Designing a minibinder against Variola virus C7L

The target is the C7L protein of Variola virus.

Target sequence: MNNEIHNNAIAVNYISNNWIPIPPMNSPKLYASGIPANNKLYVVGGLPNPTSVERWFHGNAAWVNMPSLLKPRCNPAMASINNVMYVIGGHSETDTTTEYLLPNHDQWQFGPSTYYPHYKSCALVFGRRLFLVGRNAKFYYKYSNTWSLIDDTIYQRDNPELIIVDNKLLLIGGFYRGS

Starting binder sequence: MRRLSEADVEVDEDDEDGRPRRVDFSDLSPATRRNIRRFLRLHNRLFDEFGDNAKSFKGWIIILLQS

A model of the two together, with the target as the first chain:
């Protein structure tokens, strides 16, 4: 069973177009989610260890285990605001829970629930606001430790991407799933 | 992952109250359209090379889980 789940990875820097080999993670991860933050990569969740969290500093020989998530999660959304890391949804297709890890803390804490479940959603910080797009929701802001619904009229989709080009927010790709 | 085209791109920009507002791709500046096309070409090249093993994340770093 584990022979089909690998811990190897390769990264490319979009700006330099350089391929950078990275060391194997401490555990294999399937359906994990990740986030670059400064000179680090974080990868969370996934099978077979769905509470696993690992961090890698660019240039280091190994990944470092971080505090485990409170809930097992696959395909969660992730973002970082002011060095606070957020993990959103992914416990199930009906999961509205969120967790956050404060800088220099060794335990995740539950945050405010989202209005809709998030599984295979995408999050991105744009203009100091957290945007969240996924199967059941389009865009949310997170400020004052609350979630706000902006738009729920676009097609539902799995695995969208959010990027910023020329100070514009792009929602790219994803798959519509008939409900 | 799958191959992407301009038809797969939805663009928002900030408005006066900080709320995203949808902009048609055809209404973007030529420079912005060029930068979006460059991203799409890179995305599609990585998909062609690595297939379902490629995972794009936030446009900066791609983590590939090799078989």
């Amino acid at each position: 069973m584990n022979n089909e789940i690998h811990n190897n990875a390769i990264a490319v820097n979009y700006i330099s177009n350089n391929w950078i080999p990275i060391p194997p993670m401490n555990s294999p991860k399937l359906y994990a989610s990740g986030i670059p933050a400064n000179n680090k990569l974080y990868v969370v969740g996934g099978l077979p260890n769905p509470t696993s969290v690992e961090r890698w500093f660019h240039g280091n020989a190994a990944w470092v285990n971080m505090p485990s998530l409170l809930k097992p999660r696959c395909n969660p959304a992730m973002a970082s605001i002011n060095n606070v890391m957020y993990v959103i949804g992914g416990h199930s297709e009906t999961d509205t829970t969120t967790e956050y890890l404060l800088p220099n803390h060794d335990q995740w804490q539950f945050g405010p629930s989202t209005y809709y479940p998030h599984y295979k959603s995408c999050a991105l910080v744009f203009g100091r606001r957290l945007f969240l797009v996924g199967r059941n929701a389009k865009f949310y802001y997170k400020y004052s430790n609350t979630w706000s619904l902006i738009d729920d009229t676009i097609y539902q989709r799995d695995n969208p991407e959010l990027i910023i080009v020329d100070n514009k927010l792009l929602l790219i790709g994803g798959f519509y799933r008939g409900s | 992952m799958r191959r992407l085209s301009e038809a797969d791109v939805e663009v928002d920009e900030d408005d006066e109250d900080g709320r995203p507002r949808r902009v048609d791709f055809s209404d973007l500046s030529p420079a912005t359209r060029r930068n979006i096309r460059r991203f799409l070409r890179l995305h599609n090249r990585l998909f062609d090379e690595f297939g379902d093993n490629a995972k794009s994340f936030k446009g900066w770093i791609i983590i590939l889980l090799q078989s």

All structures and binding outcomes here come from computed models of the complex, not from measurements.

What happens when Glu10, in the binder's first strand, changes to Pro? Predicted binding is weaker, so the starting design remains the reference, the best design so far. Glu10 forms a salt bridge with target Arg157 and a backbone hydrogen bond with target Leu171. The variant cannot be placed reliably, but proline lacks both the charge and the backbone NH, and either loss could matter.

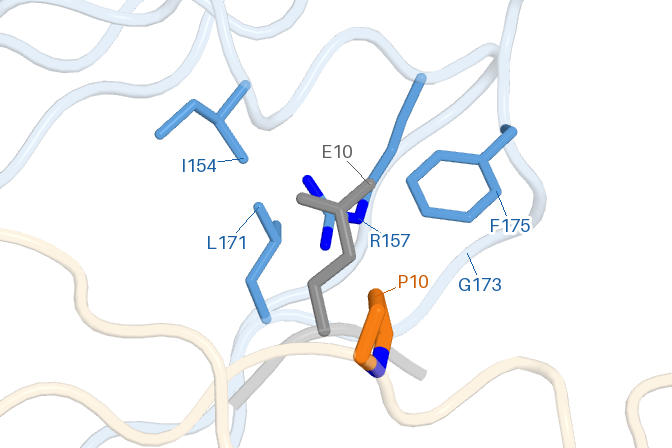
Glu10 to Pro, with the old side chain gray, the new one orange, and target residues including Arg157 and Leu171 blue. In every panel, a dashed line is a polar contact in that particular model; a bond that most other predictions lack is treated as absent in the text.

How does Phe39 to Tyr fare in the binder's first helix? It outperforms the reference in silico and is carried forward. Both rings rest against target Tyr14, Ile163 and Ile172, so the contacts do not explain what the added hydroxyl contributes.

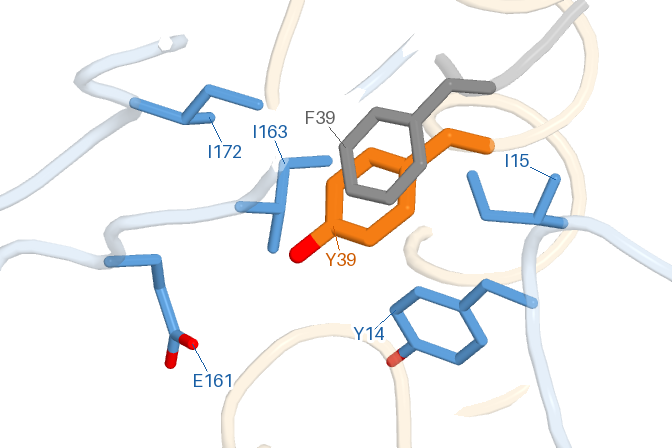
Phe39 to Tyr, with target Tyr14, Glu161, Ile163 and Ile172.

What about Tyr39 to Ile at the same position? The edit is predicted to be tolerated, without gain, so Tyr39 stays. Isoleucine keeps target Tyr14 but trades Ile163 and Ile172 for Ile15 and Val165, while contacts also change elsewhere. An aromatic ring appears dispensable on this hydrophobic patch.

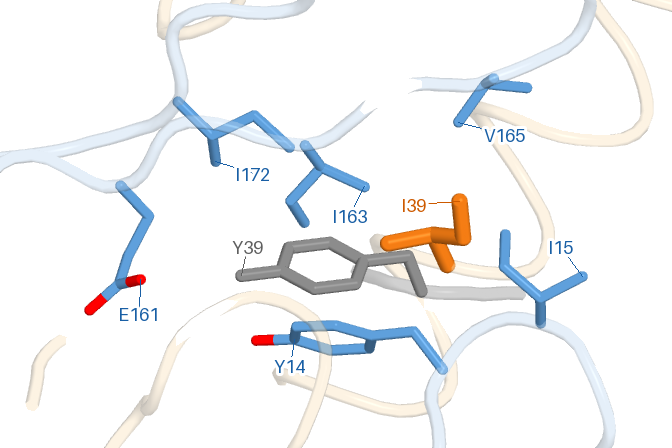
Tyr39 to Ile, with target Tyr14, Ile15, Ile163, Val165 and Ile172.

What does Leu4 to Val do in the binder's opening loop? Predicted binding is stronger, and Val4 joins the reference. Leucine only grazes target Ile172 and Gly173, whereas valine settles against Ile172. Among other gains, binder Leu40 also reaches that residue. The shorter side chain may allow a closer fit.

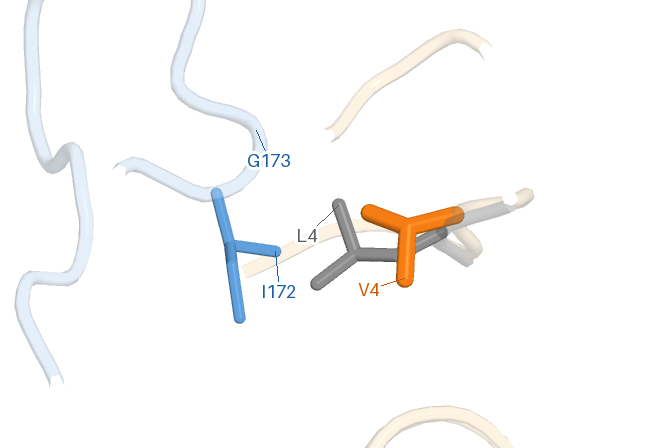
Leu4 to Val, with target Ile172 and Gly173.

Does Leu46 to Ile matter in the binder's first helix? Predicted binding is about the same, and Leu46 is retained. Leucine lies against target Trp19, while its isomer only brushes Tyr14 and Trp19, suggesting that close packing here contributes little.

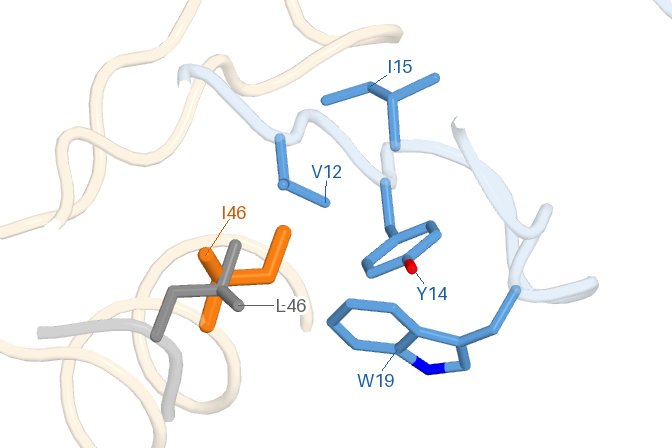
Leu46 to Ile, with target Tyr14 and Trp19.

What follows from Trp60 to Leu in the binder's second helix? The edit is neutral in silico and is not kept. Tryptophan contacts target Ala11, Ile20 and Pro36, but leucine merely skims Asn8, Ala9 and Ile10. A salt bridge gained between binder Asp14 and target Arg129 may offset the loss.

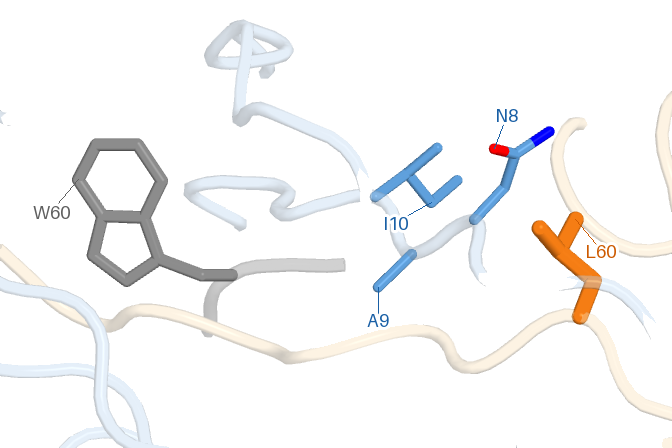
Trp60 to Leu, with the old binder laid onto the new pose beside target Asn8, Ala9 and Ile10.

How does Arg2 to Leu fare in the binder's opening loop? It underperforms in silico, so Arg2 stays. Arginine touches target Gly173 and Phe175 and hydrogen-bonds to the backbone of Gly174. Leucine, which has no side-chain donor, finds no lasting contact. New packing by binder Phe57 and Ile63 apparently fails to compensate.

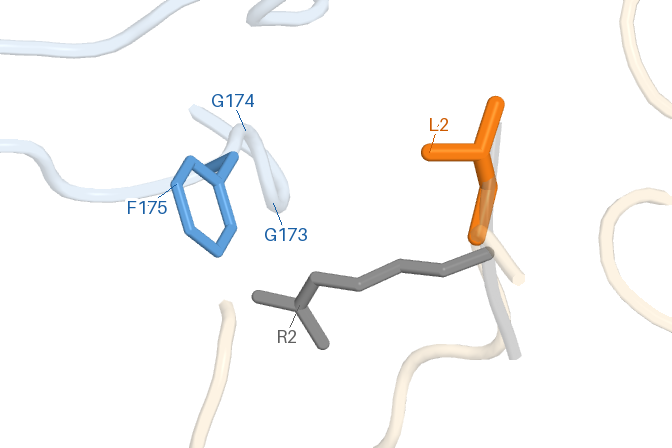
Arg2 to Leu, with target Gly173, Gly174 and Phe175.

What does Val4 to Thr do in the same loop? The edit is predicted to be damaging, and Val4 remains. Both side chains meet target Ile172, but with threonine, binder Arg2 and Asp8 lose their hydrogen bonds to target Gly174 and Gly173, respectively. Swapping a methyl for a hydroxyl may unsettle the loop, outweighing a salt bridge gained between binder Asp14 and target Arg129.

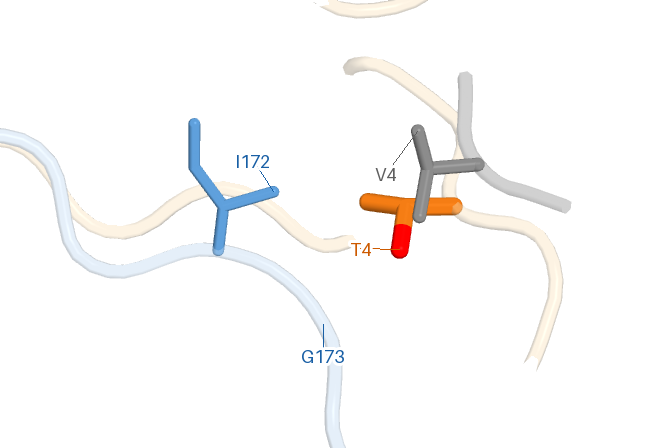
Val4 to Thr, with target Ile172 and Gly173.

What happens with Val9 to Trp in the binder's first strand? Predicted binding is far weaker, and the edit is dropped. Valine sits against target Leu170 and Ile172. The variant has no dependable placement, so it is only an inference that the indole is too bulky for this site.

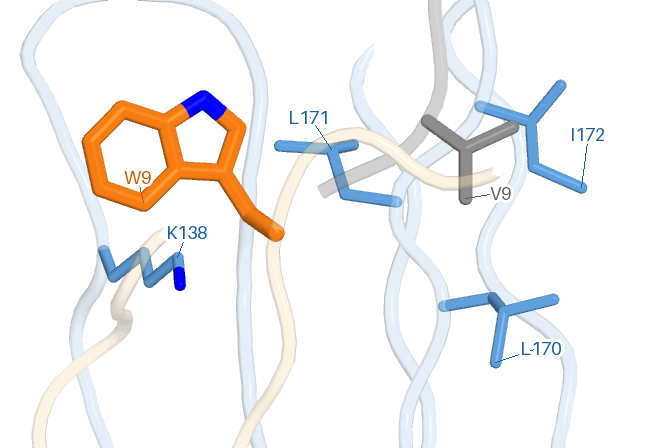
Val9 to Trp, with the variant laid onto the earlier pose beside target Leu170, Leu171 and Ile172.

What about Asp12 to Phe, further along that strand? The edit is predicted to be advantageous and enters the reference. Aspartate's salt bridge with target Lys138 gives way to packing against target Ile154 and Leu169, and the backbone hydrogen bond to Leu169 survives. Binder Arg22 also gains a hydrogen bond to target Thr153. Covering this hydrophobic surface seems to be worth more than the charge pair.

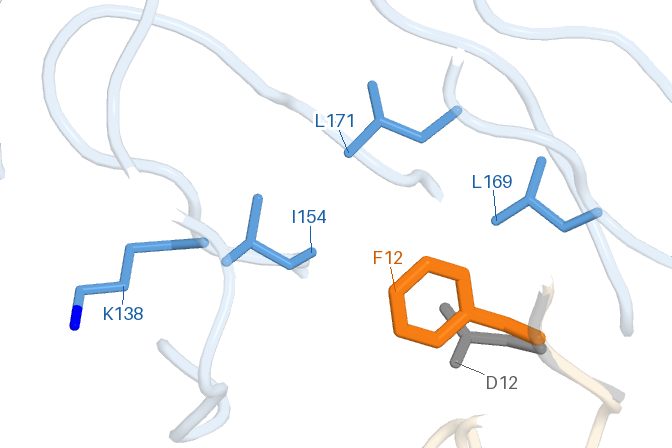
Asp12 to Phe, with target Lys138, Ile154 and Leu169.

Does Ile62 to Lys matter in the binder's second helix? The variant is about level with the reference in silico and is set aside. Isoleucine has no stable contact in the reference, while lysine touches target Val12 and forms a salt bridge with target Glu161. However, the binder shifts and its Phe12 loses packing against target Leu169, so gains and losses may cancel.

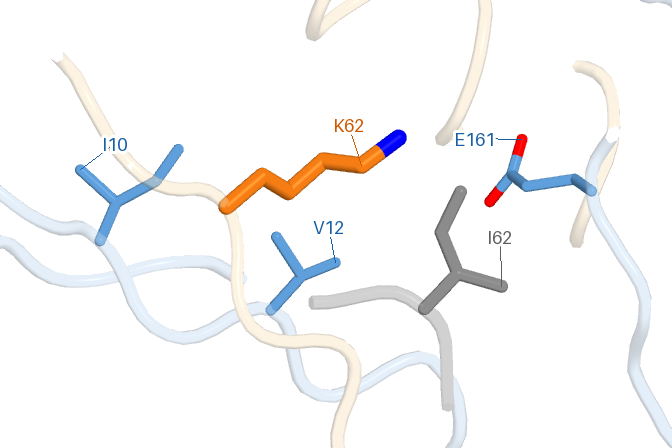
Ile62 to Lys, with the old binder laid onto the new pose beside target Ile10, Val12 and Glu161.

What does Asn53 to Leu do in the loop between the binder's helices? Predicted binding is essentially unchanged, and Asn53 stays. Neither residue holds a contact with the target, so the added hydrophobic surface probably has no partner.

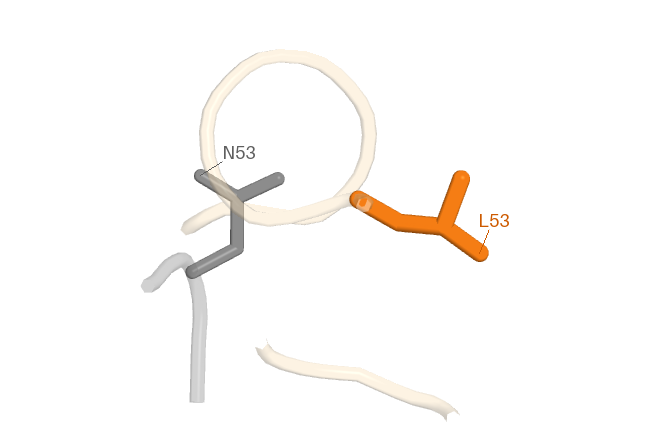
Asn53 to Leu, with the old binder laid onto the new pose and no target residue near enough to draw.

How does Trp60 to Gln fare in the binder's second helix? It is predicted to be tolerated, and the reference stands. Glutamine keeps target Pro36, loses Ala11 and Ile22, and makes a backbone hydrogen bond with Val12, as nearby binder residues gain contacts. Like the leucine trial, this suggests that the large ring is replaceable.

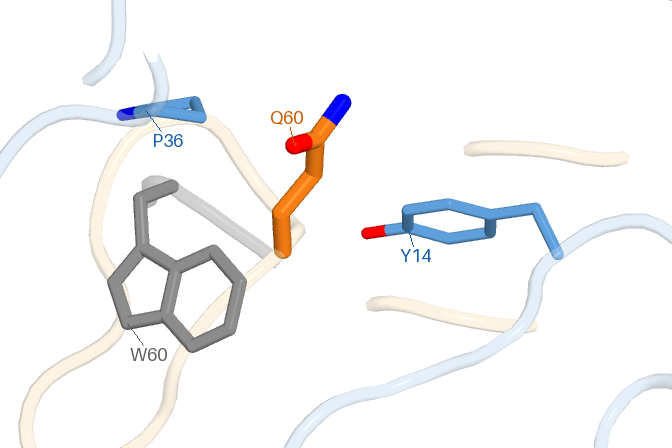
Trp60 to Gln, with the old binder laid onto the new pose beside target Tyr14 and Pro36.

What follows from Phe50 to Tyr in the binder's first helix? There is no clear difference in silico, so Phe50 is kept. Phenylalanine lightly brushes target Ile10 and Trp19. Tyrosine meets Ile10 more fully, apparently to little effect.

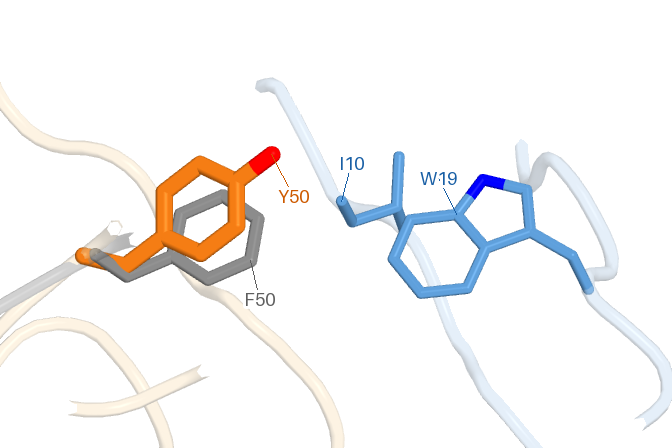
Phe50 to Tyr, with target Ile10 and Trp19.

What happens with Leu28 to Tyr, in the loop before the binder's first helix? The variant underperforms in silico and is discarded. Leucine leans on target Lys168, whereas tyrosine has no consistent partner. Binder Thr32 and Ile36 also lose their packing against target Asp166 and Val165, respectively, perhaps because the larger ring displaces the helix.

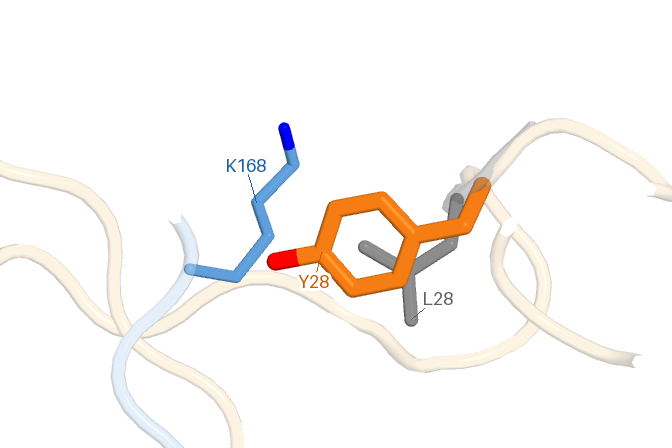
Leu28 to Tyr, with target Lys168.

The best design overall combines Leu4 to Val, Asp12 to Phe and Phe39 to Tyr. Its predicted binding is far stronger than that of the starting design, and its interface is modelled with confidence.

Final binder sequence: MRRVSEADVEVFEDDEDGRPRRVDFSDLSPATRRNIRRYLRLHNRLFDEFGDNAKSFKGWIIILLQS

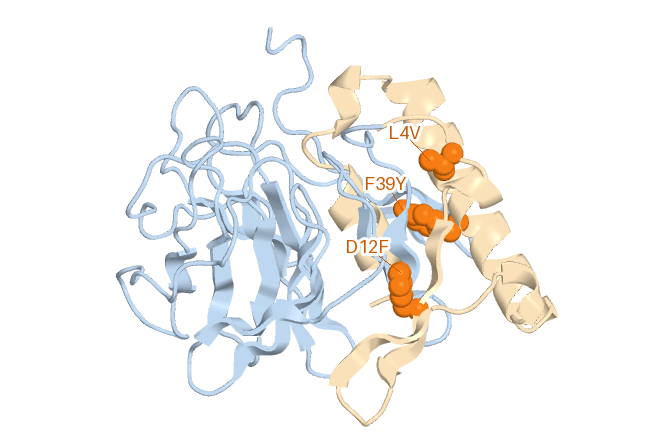
The whole final complex, with the target pale blue, the binder pale orange and the side chains that differ from the start as orange spheres.

Against this target, the predictions favor a binder strand that pairs with the backbone of target Leu169 and Leu171 and covers the hydrophobic surface alongside. In the binder, that means compact Val9, acidic Glu10 facing target Arg157, and hydrophobic Phe12 over target Ile154 and Leu169. The binder's loops do best with hydrogen-bonding Arg2, small nonpolar Val4 against target Ile172, and aliphatic Leu28 against target Lys168. At binder position 39, tyrosine is favored over phenylalanine, with isoleucine doing about as well as tyrosine.

The predictions disfavor tryptophan at binder position 9 above all, along with proline at 10, leucine at 2, threonine at 4 and tyrosine at 28. Binder positions 46, 50, 53, 60 and 62 accept the edits tried without predicted benefit, even where new contacts appear.